Engineer: The target is the head-tail connector protein from Clostridium: MTNYFRELTLNEAKKHLRVYHDEDDELIKMYINISQSLMDGLVGTNYYYNSKDVEMSKLLQLMYVADMYENSNSFVTSDTQKNKMAINILHLLSLSKPQE

The starting antibody Fv, with heavy (HC) and light (LC) chains each numbered sequentially, is: VH: DVQLQESGPSLVKPSQTLSLTCSVTGDSISSGIWSWIRKFPGNRLEYMGYVFYDGQAEYNPSLKSRISITRDTSKNQYYLDLNSVTTEDTATYYCANFGLDYWGQGTLVTVSA VL: DIVLTQSPATLSVTPGNSVSLSCRASQSISYSLHWYQQKSHESPRLLIKAASTRMSGIPSRFSGSGSGTDFTLSINSVETEDFGMYFCQQGWSTPFTFGGGTKLEIK

All structures and binding changes here are computed, not measured.

The first variant takes LC tryptophan 92 to tyrosine and LC threonine 94 to leucine. Trp92 rests against target Asn88, while Thr94 grazes target Lys84 and Ile87. Is this an improvement or a regression?

Analyst: A predicted improvement, and it becomes the incumbent. Tyr92 only brushes target Lys84 and Asn88, but Leu94 settles against Ile87, and the HC Gly99 backbone gains a hydrogen bond to target His91. Leucine plausibly suits that hydrophobic neighbor, though neither replacement is isolated.

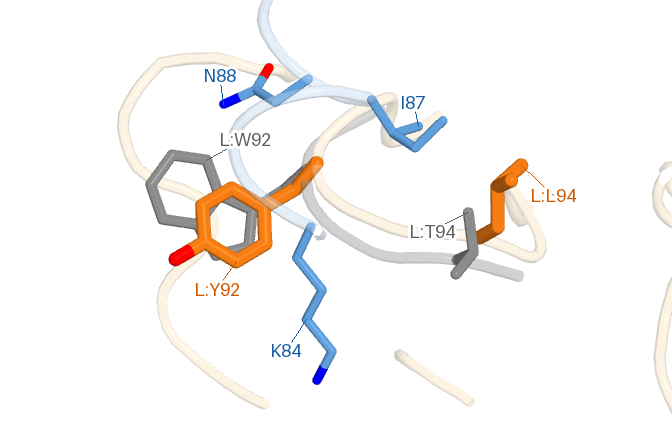
LC tryptophan 92 to tyrosine and threonine 94 to leucine near target Lys84, Ile87 and Asn88, with old side chains gray, new ones orange and target residues blue. The close-ups each come from a single predicted structure, whose polar contacts are dashed; only those that persist from model to model count as bonds in the text.

Engineer: Take HC serine 31 to histidine and HC glycine 99 to threonine. Ser31 lies against target Gly41, and Gly99 has that bond to His91. Better or worse than the incumbent?

Analyst: Far worse, by prediction, with no reliable placement on the target. Branched threonine may crowd the target helix, but histidine could also be responsible.

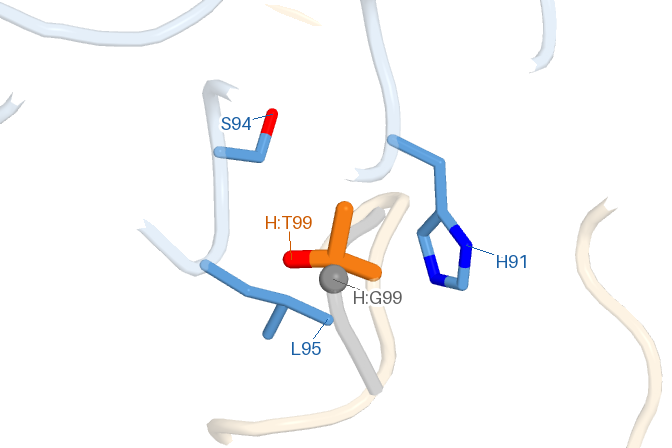
HC glycine 99 to threonine near target His91, Ser94 and Leu95.

Engineer: Suppose we change only HC tyrosine 50 to phenylalanine and LC phenylalanine 96 to isoleucine. Tyr50 skims target Gln81 and Ile87; Phe96 sits against Ile87 and His91. Does binding stay the same?

Analyst: No, predicted binding drops sharply, and the arrangement becomes uncertain. Losing either the Phe96 ring or the Tyr50 hydroxyl might matter.

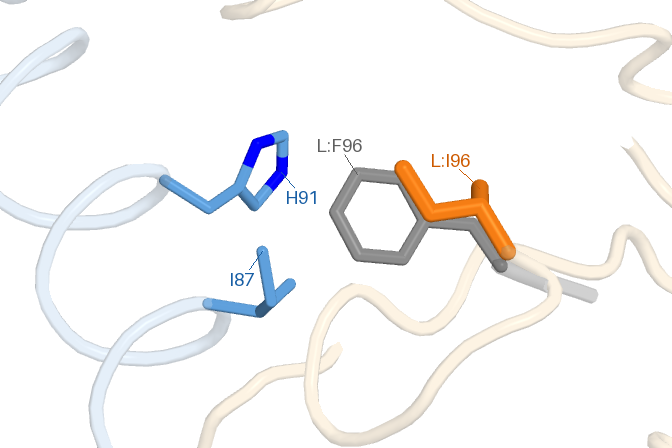
LC phenylalanine 96 to isoleucine beside target Ile87 and His91.

Engineer: At those same positions, what is the impact of HC tyrosine 50 to tryptophan with LC phenylalanine 96 to tyrosine?

Analyst: Strongly negative, most likely, with no dependable modelled complex. Both remain aromatic, so size and polarity around target Ile87 may matter too.

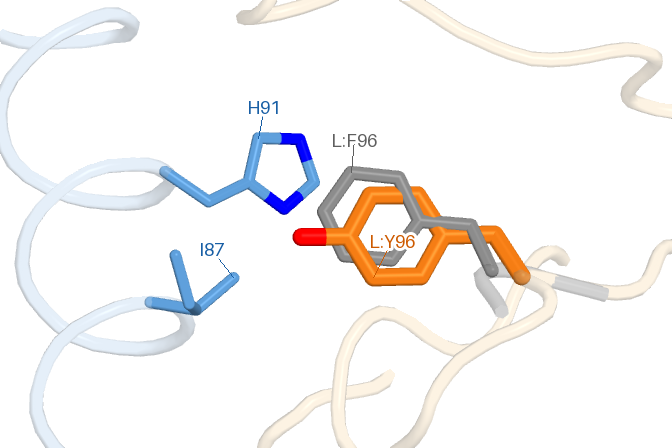
LC phenylalanine 96 to tyrosine beside target Ile87 and His91.

Engineer: Consider HC serine 31 to arginine, phenylalanine 52 to leucine and glycine 99 to alanine. Ser31 meets target Gly41, Phe52 meets Leu42 and Gln81, and Gly99 bonds to His91. Does this improve or spoil binding?

Analyst: It greatly improves predicted binding, and all three carry forward. Arg31 and Leu52 touch their predecessors' partners only lightly. Ala99 keeps the backbone bond and adds contact with target Ser94 and Leu95. Its methyl may fill a small gap, though the credit belongs to the set.

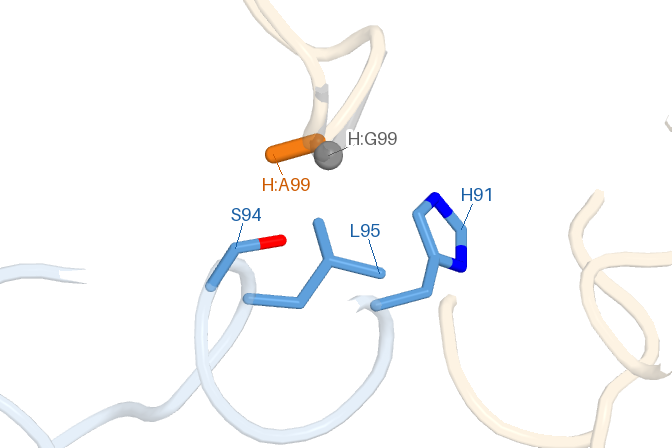
HC glycine 99 to alanine near target His91, Ser94 and Leu95.

Engineer: Next come HC phenylalanine 98 to valine and LC serine 32 to threonine. Phe98 lies against target Leu90 and His91; Ser32 hydrogen-bonds to target Asn88. Improvement or regression?

Analyst: A large predicted regression, leaving the placement unclear. Valine probably cannot cover what the ring does, and threonine's methyl might disturb the hydrogen bond.

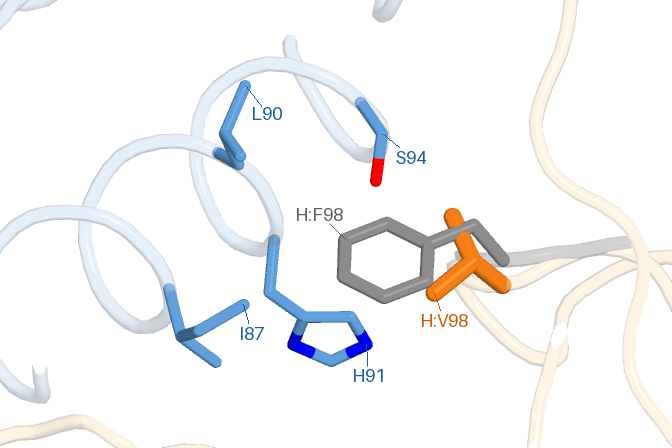
HC phenylalanine 98 to valine, overlaid on the earlier pose, near target Ile87, Leu90, His91 and Ser94.

Engineer: What about HC glycine 32 to threonine with LC leucine 94 to isoleucine? Gly32 hydrogen-bonds to target Gly41, backbone to backbone, and Leu94 touches Ile87. Better or worse?

Analyst: Much worse in the prediction. Ile94 still reaches target Ile87, while Thr32 contacts target Leu42 and bonds to its backbone instead. A side chain here may prevent the close approach glycine allows.

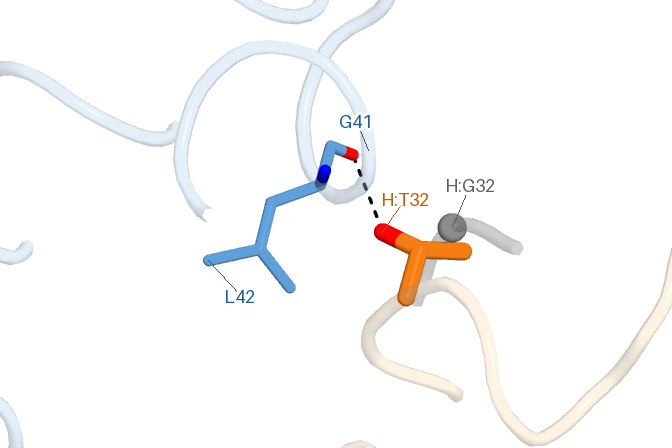
HC glycine 32 to threonine beside target Gly41 and Leu42.

Engineer: Take HC glycine 32 to tyrosine, LC glycine 91 to arginine and LC phenylalanine 96 to tryptophan. Gly32 bonds to target Gly41, Gly91 grazes Ile87, Asn88 and His91, and Phe96 meets Ile87 and His91. Does binding hold steady?

Analyst: No, it is expected to fall steeply, and no trustworthy complex emerges. Every replacement adds bulk, so crowding is plausible.

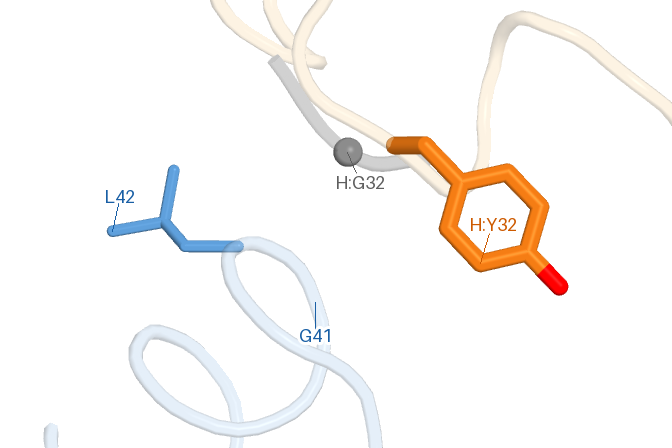
HC glycine 32 to tyrosine, overlaid on the earlier pose, beside target Gly41 and Leu42.

Engineer: What is the impact of HC phenylalanine 98 to asparagine with HC aspartate 101 to glutamate? Phe98 covers target Leu90 and His91, and Asp101 adjoins Leu95.

Analyst: Heavily negative, the prediction suggests, with an unresolved binding position. Polar asparagine seems a poor partner for Leu90, though the longer glutamate may contribute.

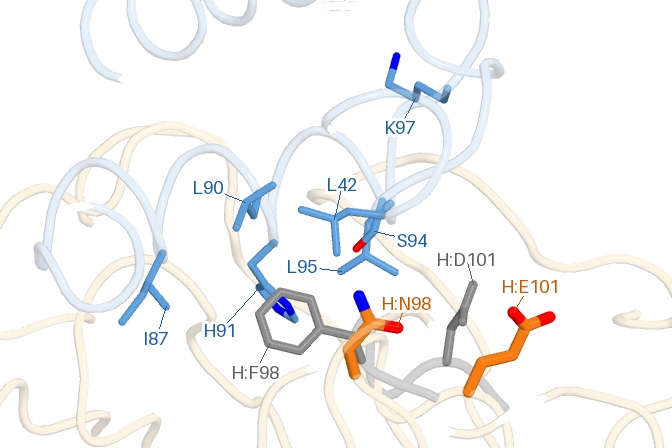
HC phenylalanine 98 to asparagine and aspartate 101 to glutamate near target Leu90, His91 and Leu95.

Engineer: Now HC glutamate 58 to leucine, HC alanine 99 to serine and LC glycine 91 to alanine. Glu58 forms a salt bridge with target Lys82, Ala99 meets His91, Ser94 and Leu95, and Gly91 skims that helix. Does this help or spoil binding?

Analyst: It badly spoils predicted binding, and the placement is doubtful. Leucine cannot pair with a charge, and serine puts a hydroxyl near Leu95, but their effects are inseparable.

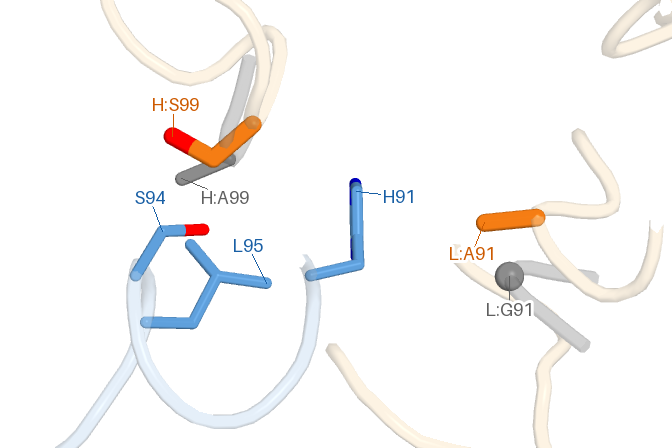
HC alanine 99 to serine and LC glycine 91 to alanine near target His91, Ser94 and Leu95.

Engineer: Consider LC serine 32 to asparagine, glycine 91 to arginine and serine 93 to leucine. Ser32 bonds to target Asn88, Gly91 brushes Ile87, Asn88 and His91, and Ser93 touches Lys84. Improvement or regression?

Analyst: A severe predicted regression, without a settled complex. Larger residues, especially arginine, may not fit against the helix.

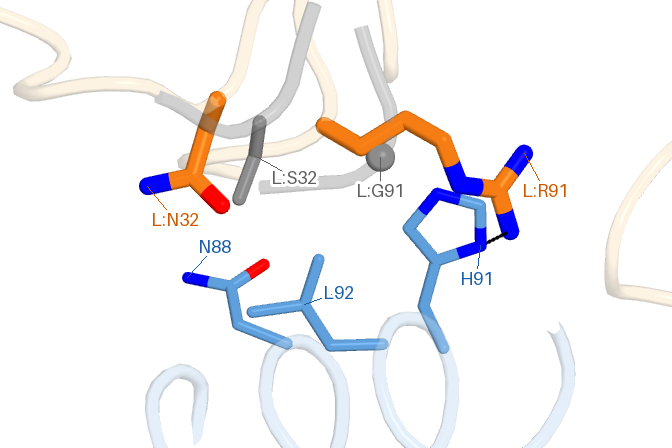
LC glycine 91 to arginine and serine 32 to asparagine near target Asn88, His91 and Leu92.

Engineer: Take HC glutamate 58 to tyrosine, HC alanine 99 to glycine and LC glycine 91 to alanine. The originals meet target Lys82, the His91 to Leu95 stretch and, faintly, Ile87, Asn88 and His91, respectively. Better or worse?

Analyst: Neither; predicted binding is about the same, so the incumbent stays. Tyr58 contacts target Lys82 without a salt bridge, and Gly99 keeps only its backbone bond. Ala91 now meets target His91, HC Phe98 gains Ile87, and LC Leu46 gains Leu95. These gains may offset the losses, so neither the bridge nor the Ala99 methyl looks indispensable.

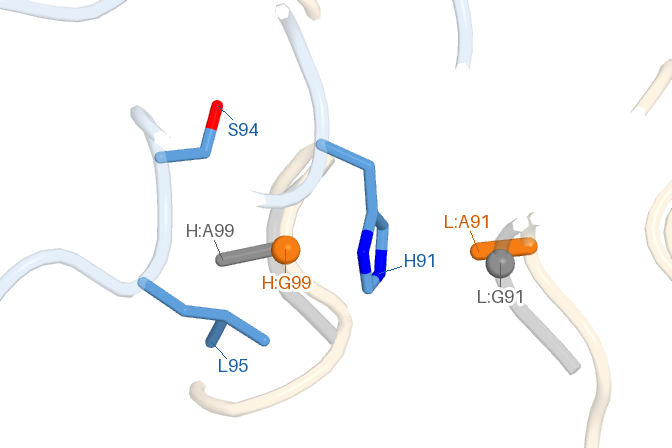
HC alanine 99 to glycine and LC glycine 91 to alanine near target His91, Ser94 and Leu95.

Engineer: Suppose HC alanine 99 to glycine comes with LC glutamine 89 to tyrosine instead. Ala99 meets target His91, Ser94 and Leu95, while Gln89 just reaches His91. Is binding unchanged?

Analyst: No, modelled binding decreases greatly. Tyr89 presses against target His91 and hydrogen-bonds to it, and LC Lys49 gains a salt bridge with target Asp53. However, Gly99 loses the backbone bond and LC His34 loses its His91 contact. Since glycine is tolerated in the previous variant, tyrosine may be displacing better partners.

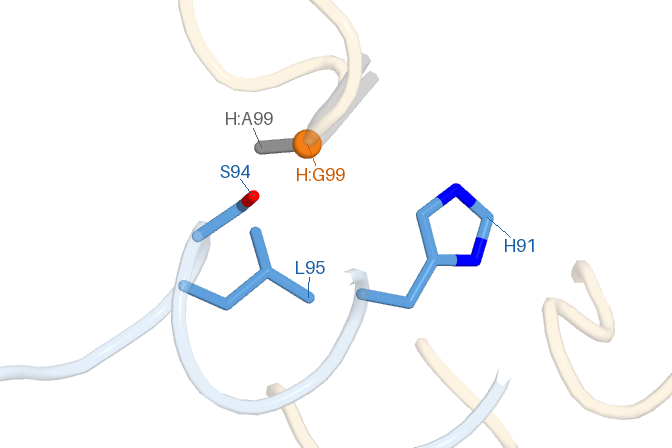
HC alanine 99 to glycine near target His91, Ser94 and Leu95.

Engineer: What is the impact of HC aspartate 101 to tryptophan, LC glutamine 89 to tyrosine and LC tyrosine 92 to aspartate? The originals touch target Leu95, His91 (lightly) and Lys84, respectively.

Analyst: Very negative, most likely, with no credible predicted placement. The added rings may overcrowd the helix, whatever attraction aspartate offers Lys84.

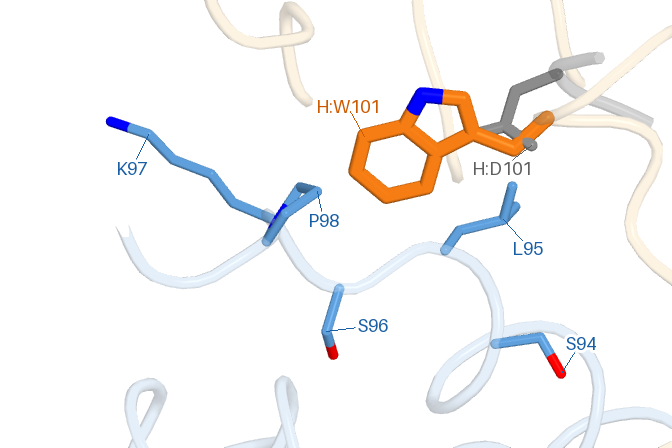
HC aspartate 101 to tryptophan near target Ser94, Leu95 and Lys97.

Engineer: Consider HC glycine 32 to proline, LC lysine 49 to arginine and LC tyrosine 92 to valine. Gly32 bonds to target Gly41, Lys49 bonds to the Leu95 backbone and touches Leu95 and Lys97, and Tyr92 meets Lys84. Improve or spoil?

Analyst: It spoils predicted binding considerably. Pro32 touches target Gly41 and Leu42 but loses the bond, consistent with proline's missing backbone NH. Arg49 retains Leu95 but loses Lys97, and Val92 only skims Lys84, Ile87 and Asn88. A new bond from LC His34 to target His91 apparently cannot compensate.

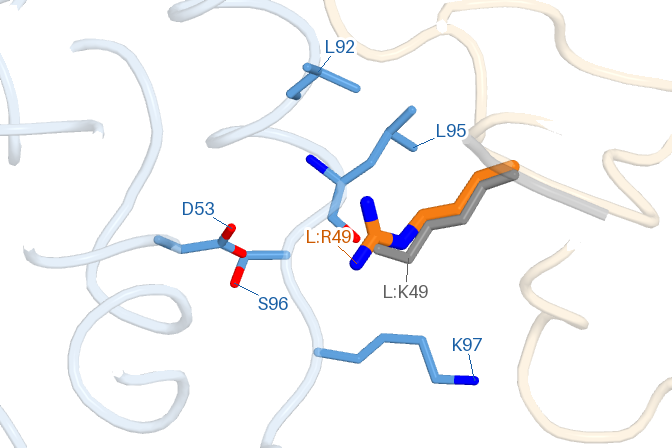
LC lysine 49 to arginine near target Asp53, Leu95 and Lys97.

Engineer: Take HC tyrosine 53 to phenylalanine, HC glutamate 58 to lysine and LC tyrosine 92 to lysine. Tyr53 lies against target Gly41 and Leu42, Glu58 pairs with Lys82, and Tyr92 touches Lys84. Improvement or regression?

Analyst: A large predicted regression, with the arrangement left uncertain. The new lysines may repel the target's, though the lost Tyr53 hydroxyl could also matter.

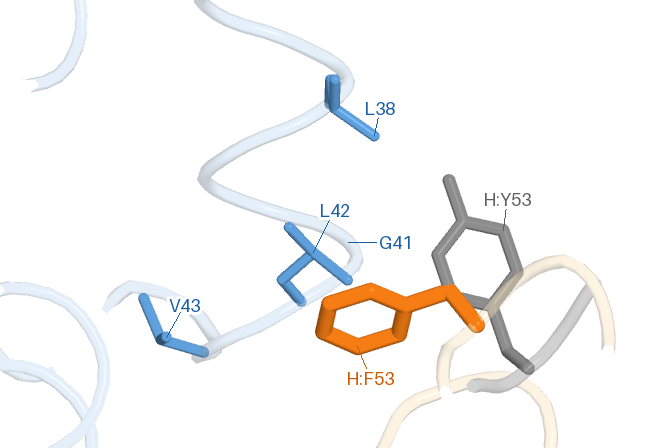
HC tyrosine 53 to phenylalanine, overlaid on the earlier pose, near target Leu38, Gly41 and Leu42.

Engineer: Which design is best overall, and what does this target want?

Analyst: The fifth variant, with HC Arg31, Leu52 and Ala99 plus LC Tyr92 and Leu94. It has a confidently modelled interface and is predicted to bind far better than the start: VH: DVQLQESGPSLVKPSQTLSLTCSVTGDSISRGIWSWIRKFPGNRLEYMGYVLYDGQAEYNPSLKSRISITRDTSKNQYYLDLNSVTTEDTATYYCANFALDYWGQGTLVTVSA VL: DIVLTQSPATLSVTPGNSVSLSCRASQSISYSLHWYQQKSHESPRLLIKAASTRMSGIPSRFSGSGSGTDFTLSINSVETEDFGMYFCQQGYSLPFTFGGGTKLEIK

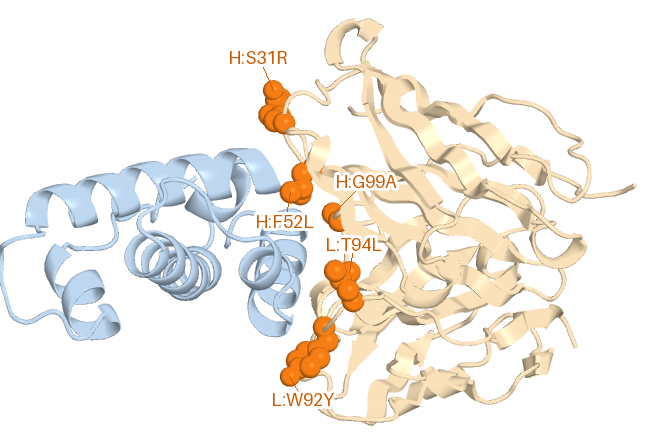
The final complex, with the target pale blue, the binder pale orange and side chains differing from the start as orange spheres.

Analyst: The predictions favor a close, largely hydrophobic fit along the target helix carrying Ile87, Leu90, His91 and Leu95. That means phenylalanines at HC 98 and LC 96, tyrosine at HC 50, leucine at LC 94, and tiny residues at HC 99 and LC 91.

Around that core, they favor HC Gly32 for its backbone bond to target Gly41, and HC Ile33 and Tyr53 against Leu42. LC Ser32 and Lys49 supply hydrogen bonds to Asn88 and the Leu95 backbone, while glutamate or possibly tyrosine at HC 58 suits Lys82.

They argue against replacing HC Gly32, adding large side chains around target His91, shrinking the central rings, or placing positive charges opposite Lys82 and Lys84. Because the replacements come in groups, each single-position preference remains an inference.